Substitutions in a minibinder against UPF0102 protein LiPW39_27

The target is UPF0102 protein LiPW39_27 from the Patescibacteria group, or possibly one domain of it. Its site consists mostly of strands and loops, with a small contribution from a helix.

Target sequence: MPSEKRQFGDMGEERAVKFLEQKGYCVLDRNYRLKWGEIDIVAAKTSLLLGKIKEIIFVEVKAIDGFGSDGDLSLAAQNVHWRKQQRLIRAAKTYLAQKKISPEIPWRIDVMLVVFNPASGLAKIEHLENAVWGK

Starting minibinder, 88 residues: MFYYLVGILRVGKYEFIIIVQLRPKDEPPQPSLTEEELKKFPKEVQEKVKKSAKKLVDEFEKKYPDEIKKNKDKAYVSLRISVVLVNQ

In silico complex, binder last:
Amino acid sequence: MPSEKRQFGDMGEERAVKFLEQKGYCVLDRNYRLKWGEIDIVAAKTSLLLGKIKEIIFVEVKAIDGFGSDGDLSLAAQNVHWRKQQRLIRAAKTYLAQKKISPEIPWRIDVMLVVFNPASGLAKIEHLENAVWGK
Amino acid sequence: MFYYLVGILRVGKYEFIIIVQLRPKDEPPQPSLTEEELKKFPKEVQEKVKKSAKKLVDEFEKKYPDEIKKNKDKAYVSLRISVVLVNQ
Repeated sequence: MPSEKRQFGDMGEERAVKFLEQKGYCVLDRNYRLKWGEIDIVAAKTSLLLGKIKEIIFVEVKAIDGFGSDGDLSLAAQNVHWRKQQRLIRAAKTYLAQKKISPEIPWRIDVMLVVFNPASGLAKIEHLENAVWGK
Repeated sequence: MFYYLVGILRVGKYEFIIIVQLRPKDEPPQPSLTEEELKKFPKEVQEKVKKSAKKLVDEFEKKYPDEIKKNKDKAYVSLRISVVLVNQ
């Protein structure tokens, strides 16, 4: 993120983690970084009785500043470029191999939009589940 | 494959988040502001929201025409709207 929004991006990630935990996900990792790619959040659904991982989700967080002209639609986000999508898929596969996650465990990539209202300090989470399909 | 556009519309104390995406037909629908809920807003707000939603859908369809056509048996263009009240 550009430096003017450094604090903004950290706030977005914190809100996304809280939202995922409230939805019953266990956050496994944050800011998983490779030389050629990164994943903002890695989370899992686990079985309650055994603590077994049932599904892995890889999350890209997009913090959105709700500033704009009153009354006019502003384009706030759109799909990531093809190259970034490929880096996300590669990073996800690298994570699964590195952590020795069973290939039978399903996984997906989600996008979480964190839309801040700077006047109120509130944020609205929009969770775009399974945002990369056909992989 | 990510196929989505997100727009923000501010009208007075309301902020509308408008999301258009290509979604699989077999996934559960995600919550959206209903027509009945939209009718509770002032008429000027209703008109701006409807106009903005149409504009975003049109832009999405112009951006991804081949993807929509290629996947029409298994996916659809989804429009959803959520609202945040800034003075709560």

All structures and binding effects here come from computation, and none has been measured. Each mutant is made from, and compared with, the template, meaning the best design so far. Substitutions are always in the binder.

Problem 1. In the binder's second helix, Lys55 grazes target Leu73 and Leu56 rests against it. Is predicted binding enhanced by p.Lys55Asp with p.Leu56Ala?

Solution. No, it is essentially unaltered, and the template stays. Both new residues only brush target Leu73, and binder Leu9 loses contact with it. Binder Glu59 and Lys63 gain packing against target Leu75 and Gln78, respectively, which may compensate.

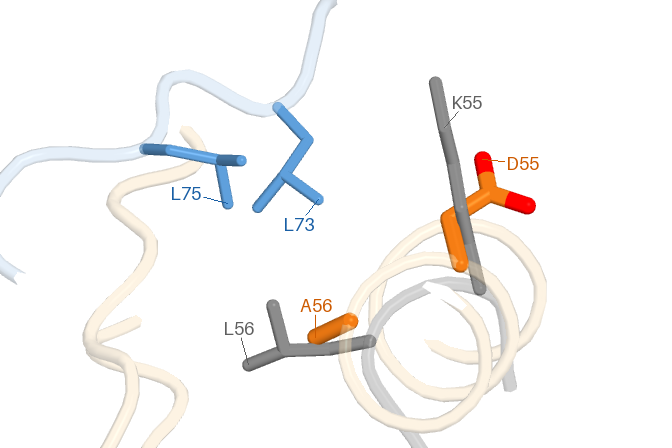
The p.Lys55Asp and p.Leu56Ala sites, with old side chains gray, new ones orange, and target Leu73 and Leu75 blue. In every panel, a dashed line is a polar contact in that particular model; the discussion ignores those that don't recur across predictions.

Problem 2. Tyr4, in the binder's first strand, contacts target Ala77, Gln78, Asn79, Val111 and Leu128, and hydrogen-bonds to the Gln78 and Asn79 backbone. Would p.Tyr4Leu be expected to bind better or worse than the template?

Solution. Better, and this mutant becomes the template. Leu4 retains packing only with target Leu128, while binder Ile19 reaches target Leu113 and binder Arg23 hydrogen-bonds to the backbone of target Glu129. A smaller hydrophobic side chain may let the neighbouring strand settle closer.

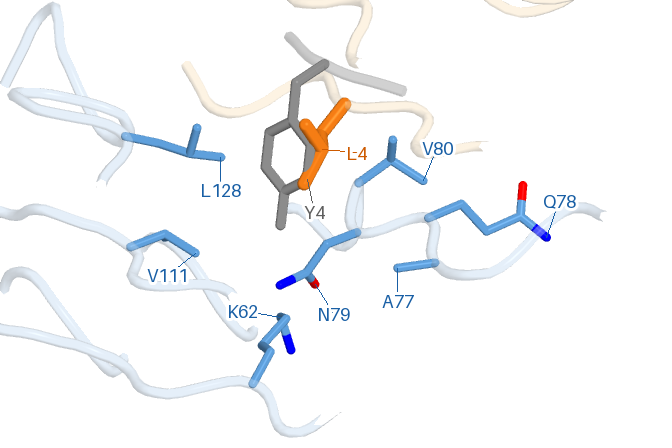
The p.Tyr4Leu site with target Ala77, Gln78, Asn79, Val111 and Leu128.

Problem 3. Binder loop residue Lys74 has no lasting target contact, while Ser82, in the third strand, hydrogen-bonds to target Glu126. Does p.Lys74Gln with p.Ser82Tyr reduce predicted affinity?

Solution. Yes, greatly, so neither is kept. Gln74 stays clear of the target, and Tyr82 leans on target Glu126 without the hydrogen bond. Binder Ile17 and Ile19 both lose contact with that glutamate. The bulky ring may crowd this patch, though its effect is not isolated.

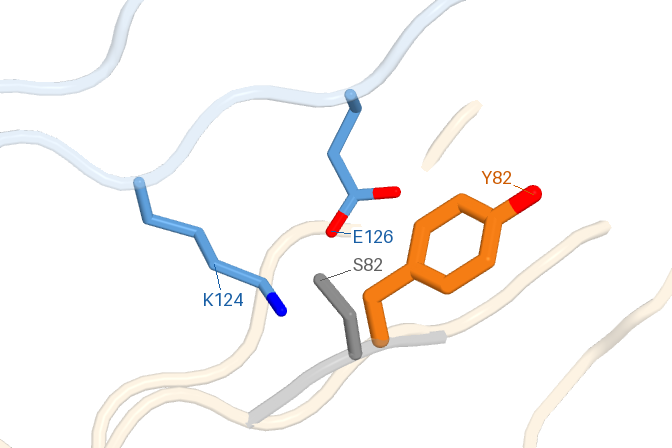
The p.Ser82Tyr site beside target Lys124 and Glu126.

Problem 4. Arg80, in the binder's third strand, forms a salt bridge with target Glu126. Is the prediction for p.Arg80Lys better, worse or a tie?

Solution. Better, and it joins the template. Lys80 preserves the salt bridge, while binder Gln30 loses its hydrogen bond to the backbone of target His127. Lysine's compact charged tip may fit more easily, but the contacts do not explain the gain.

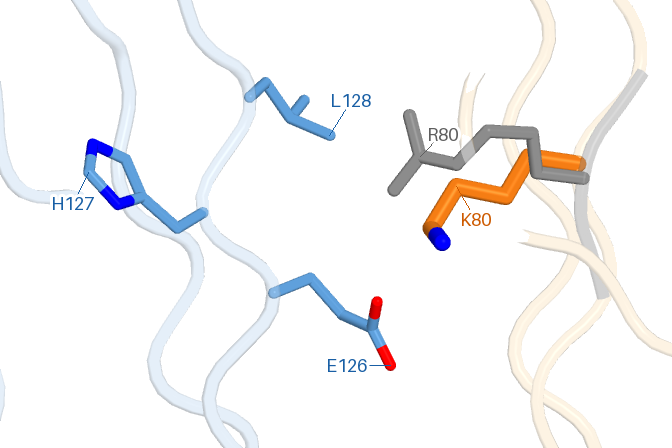
The p.Arg80Lys site with target Glu126, His127 and Leu128.

Problem 5. In the current template, binder Leu4 shares a backbone hydrogen bond with target Asn79. Would p.Leu4Asn hurt modelled binding?

Solution. Yes, it is predicted to hurt badly, so leucine stays. Asn4 keeps that bond and adds packing and further hydrogen bonding to target Asn79. These probably fail to repay the cost of stripping water from a polar amide in partly hydrophobic surroundings.

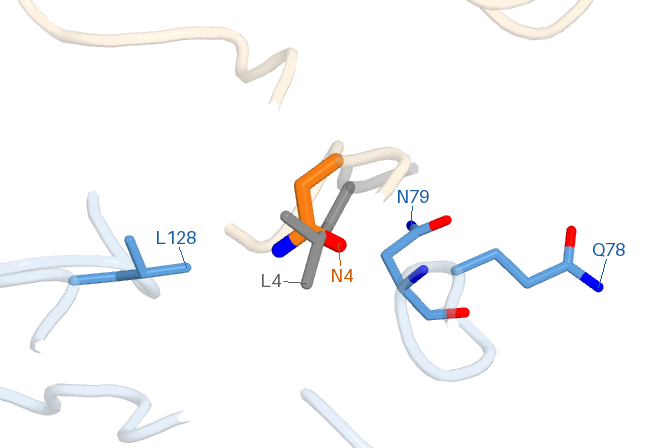
The p.Leu4Asn site with target Gln78, Asn79 and Leu128.

Problem 6. Glu15, in the binder's second strand, lies against target Gly66, and Val84, in its third, currently lacks a stable target contact. Is computed binding enhanced by p.Glu15Leu with p.Val84Ala?

Solution. Yes, it is enhanced, and both enter the template. Leu15 still meets target Gly66, Ala84 nestles against target Lys124, and binder Ile8 gains contact with target Ile64. Shedding charge at one position and bulk at the other may allow a closer fit, but neither substitution can be credited alone.

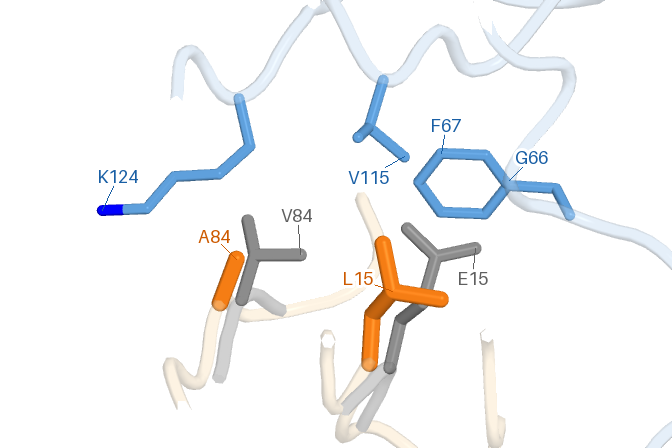
The p.Glu15Leu and p.Val84Ala sites with target Gly66, Phe67, Val115 and Lys124.

Problem 7. Binder Leu4 now only skims target Lys62, Ala77, Gln78, Asn79, Val111 and Leu128. Is p.Leu4Phe predicted to bind better or worse than the template?

Solution. Worse, and it is dropped. Phe4 presses against all of these except Leu128 and pairs with the Asn79 backbone. However, binder Met1 and Arg23 lose hydrogen bonds to the target, and binder Phe2 loses packing with target Asn79. As with tyrosine, a ring here seems to gain contacts at the expense of other residues.

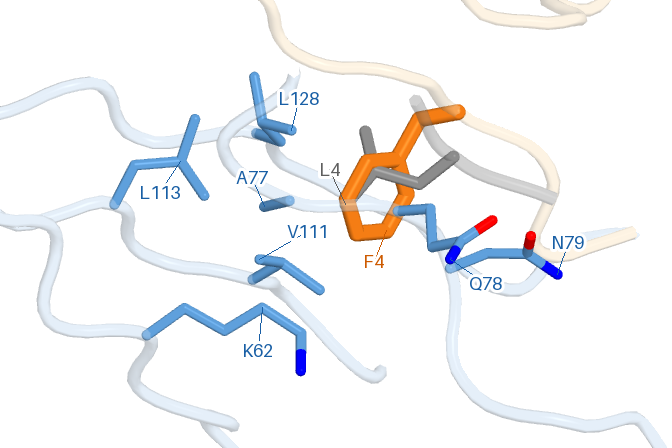
The p.Leu4Phe site with target Lys62, Ala77, Gln78, Asn79 and Val111.

Problem 8. Asn87, in the binder's terminal loop, lightly touches target Asn117 and Ser120. Does p.Asn87Phe reduce computed affinity?

Solution. No, it leaves it about as is, and the template stands. Phe87 finds no steady partner, so its ring presumably has little to contribute.

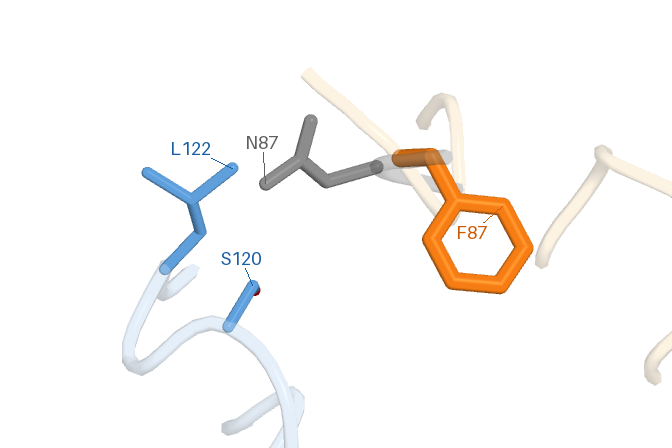
The p.Asn87Phe site near target Ser120 and Leu122.

Problem 9. Binder loop residue Phe2 sits among target Asn79, Gln85, Leu88, Val111, Ala131 and Val132, while binder Ala84 meets target Lys124. Is the prediction for p.Phe2Val with p.Ala84Gln better, worse or a tie?

Solution. Worse by a wide margin, and neither is kept. Val2 no longer reaches target Leu88 or Val111, whereas Gln84 still contacts target Lys124. An underfilled hydrophobic pocket is a plausible cause, although the larger residue at binder position 84 may share the blame.

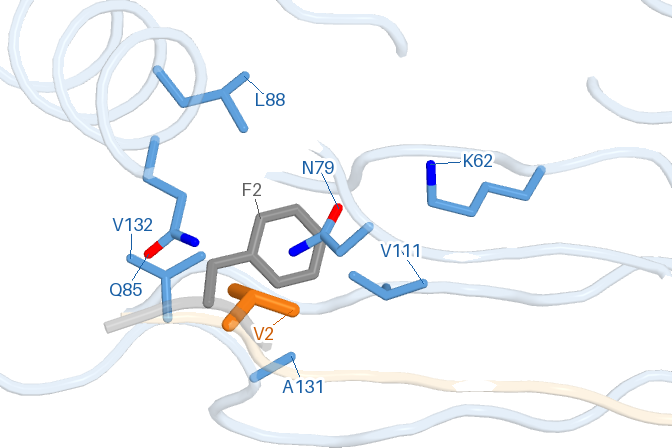
The p.Phe2Val site with target Asn79, Gln85, Leu88, Val111, Ala131 and Val132.

Problem 10. Binder Leu4 sits loosely beside target residues including Lys62, Asn79, Val111 and Leu128. Would p.Leu4Asp hurt modelled binding?

Solution. Yes, it is predicted to hurt, and leucine remains. Asp4 hydrogen-bonds to the backbone of target Asn79 but forms no salt bridge with target Lys62. As with asparagine, a polar group appears poorly suited to the nearby hydrophobic side chains.

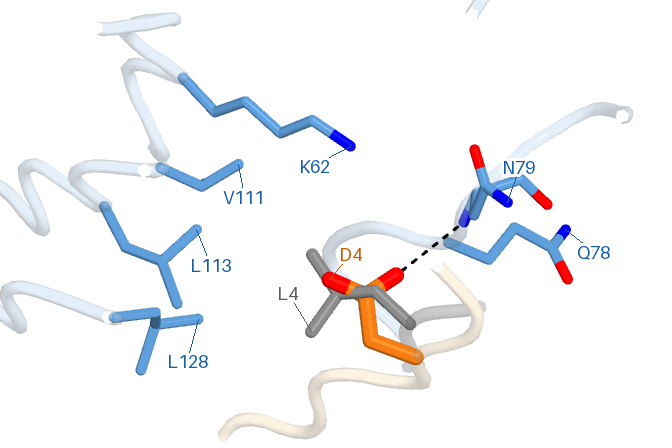
The p.Leu4Asp site with target Lys62, Asn79, Val111 and Leu128.

Problem 11. Binder loop residue Gln30 makes glancing contact with target His127, Leu128 and Glu129. Is predicted binding enhanced by p.Gln30Lys?

Solution. No, it is essentially unaltered, so glutamine stays. Lys30 brushes target Glu129 without forming a salt bridge, which suggests that merely placing opposite charges near each other is not enough.

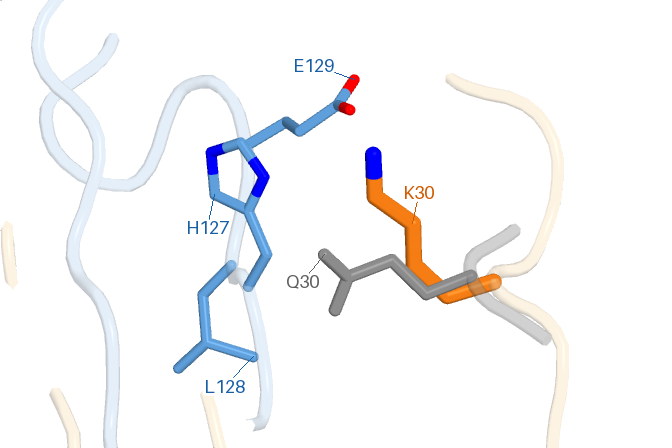
The p.Gln30Lys site with target His127, Leu128 and Glu129.

Problem 12. Ile8, in the binder's first strand, touches target Ile64 and pairs with the backbone of target Ser74. Would p.Ile8Val be expected to bind better or worse than the template?

Solution. Neither: it is about the same, and the template is unchanged. Val8 loses the side-chain contact but keeps the backbone hydrogen bond. Both residues suit strands, and the pairing may matter more than the extra carbon.

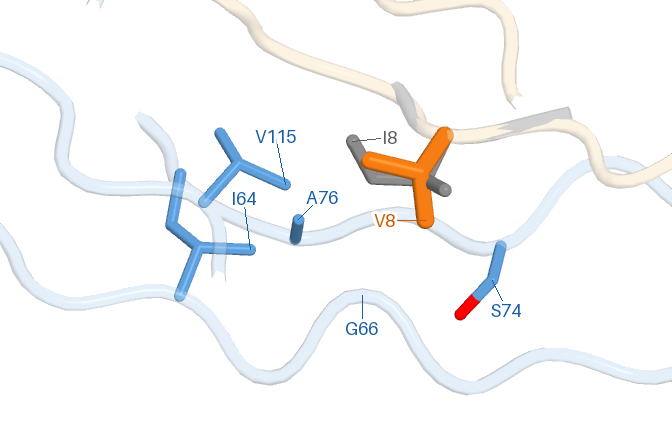
The p.Ile8Val site with target Ile64, Ser74 and Ala76.

Problem 13. Binder Asn87 lies at the fringe of the site, grazing target Asn117 and Ser120. Does p.Asn87Glu reduce predicted affinity?

Solution. No, it leaves it much as it is, and asparagine is retained. Glu87 only skims target Asn117. With acidic and aromatic replacements both tolerated, this position probably matters little.

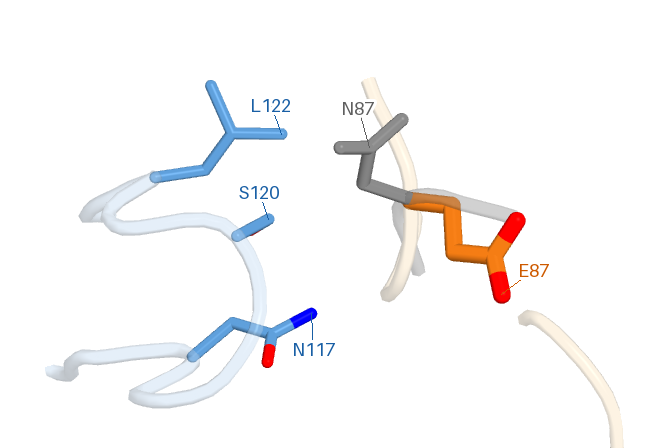
The p.Asn87Glu site with target Asn117, Ser120 and Leu122.

Problem 14. Val83, in the binder's third strand, just reaches target Lys124. Is the prediction for p.Val83Ile better, worse or a tie?

Solution. A tie, so the template holds. Ile83 makes the same faint contact, and its added bulk apparently fills no gap at the interface.

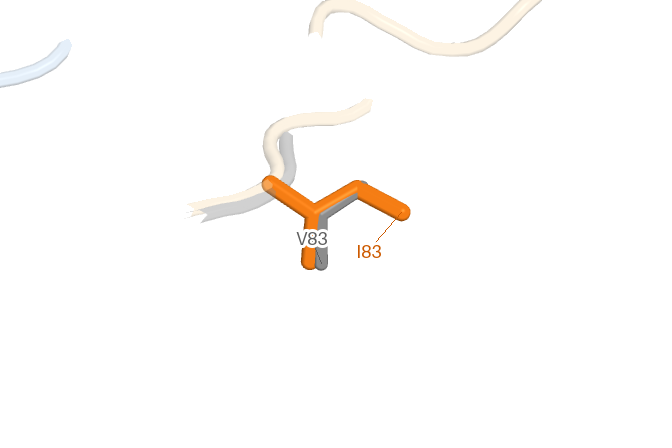
The p.Val83Ile site, with no target residue near enough to be drawn.

Problem 15. Tyr3, in the binder's first strand, has no persistent contact with the target. Would p.Tyr3Phe hurt modelled binding?

Solution. No, it is expected to have no real effect, and it is not carried forward. Phe3 lightly brushes target Asn79 and Val80, and the missing hydroxyl seems dispensable.

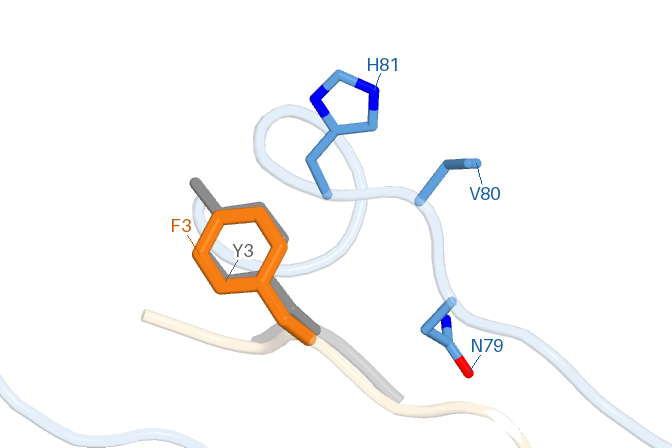
The p.Tyr3Phe site with target Asn79, Val80 and His81.

Problem 16. Binder Leu15 rests against target Gly66. Is computed binding enhanced by p.Leu15Ile?

Solution. No, it is essentially unaltered, and leucine stays. Ile15 touches target Gly66 more lightly, suggesting that the exact branching of this side chain is unimportant.

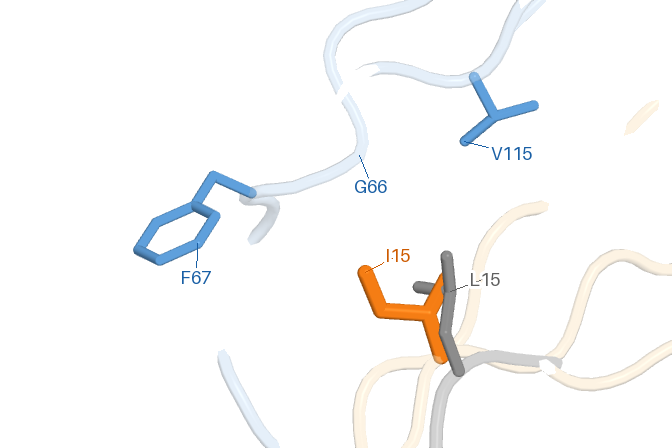
The p.Leu15Ile site with target Gly66, Phe67 and Val115.

The best design overall carries p.Tyr4Leu, p.Glu15Leu, p.Arg80Lys and p.Val84Ala. It is predicted to bind far better than the starting design, and its interface is modelled with confidence.

Final sequence: MFYLLVGILRVGKYLFIIIVQLRPKDEPPQPSLTEEELKKFPKEVQEKVKKSAKKLVDEFEKKYPDEIKKNKDKAYVSLKISVALVNQ

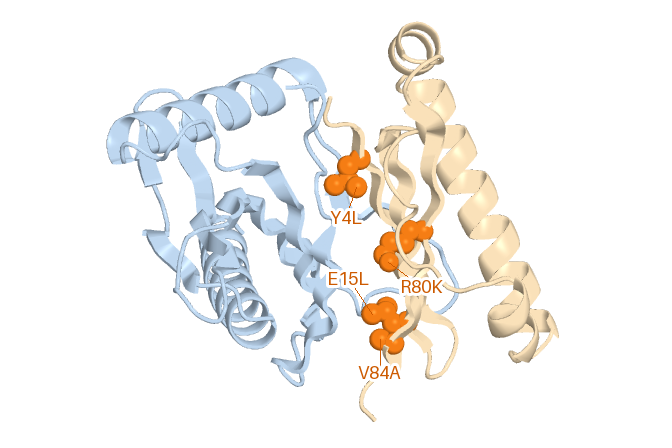
The whole final complex, with the target pale blue, the binder pale orange, and side chains that differ from the start as orange spheres.

The predictions favor a binder whose first strand pairs with the target's backbone, here through binder Val6, Ile8 and Arg10 along the target stretch from Gly71 to Ala77. Hydrophobic contacts surround this pairing. Binder Phe2 reaches target Leu88 and Val111, binder Ile17 and Ile19 cover target Leu113, Val115 and Leu128, and binder Met1, Pro24 and Ala75 meet target Trp133. Target Glu126 takes a hydrogen bond from binder Ser82 and a salt bridge from binder position 80, where lysine is preferred to arginine.

At binder position 4, the predictions favor a medium-sized aliphatic side chain: leucine does better than tyrosine, phenylalanine, asparagine and aspartate, despite their extra contacts. They also favor leucine or isoleucine at binder position 15 alongside a small alanine at 84. Shrinking binder Phe2 or enlarging binder Ser82 or Ala84 looks best avoided, although each warning rests on a double mutant. Binder positions 3, 8, 30, 83 and 87, and the pair 55 and 56, tolerate the substitutions tried without any clear predicted gain.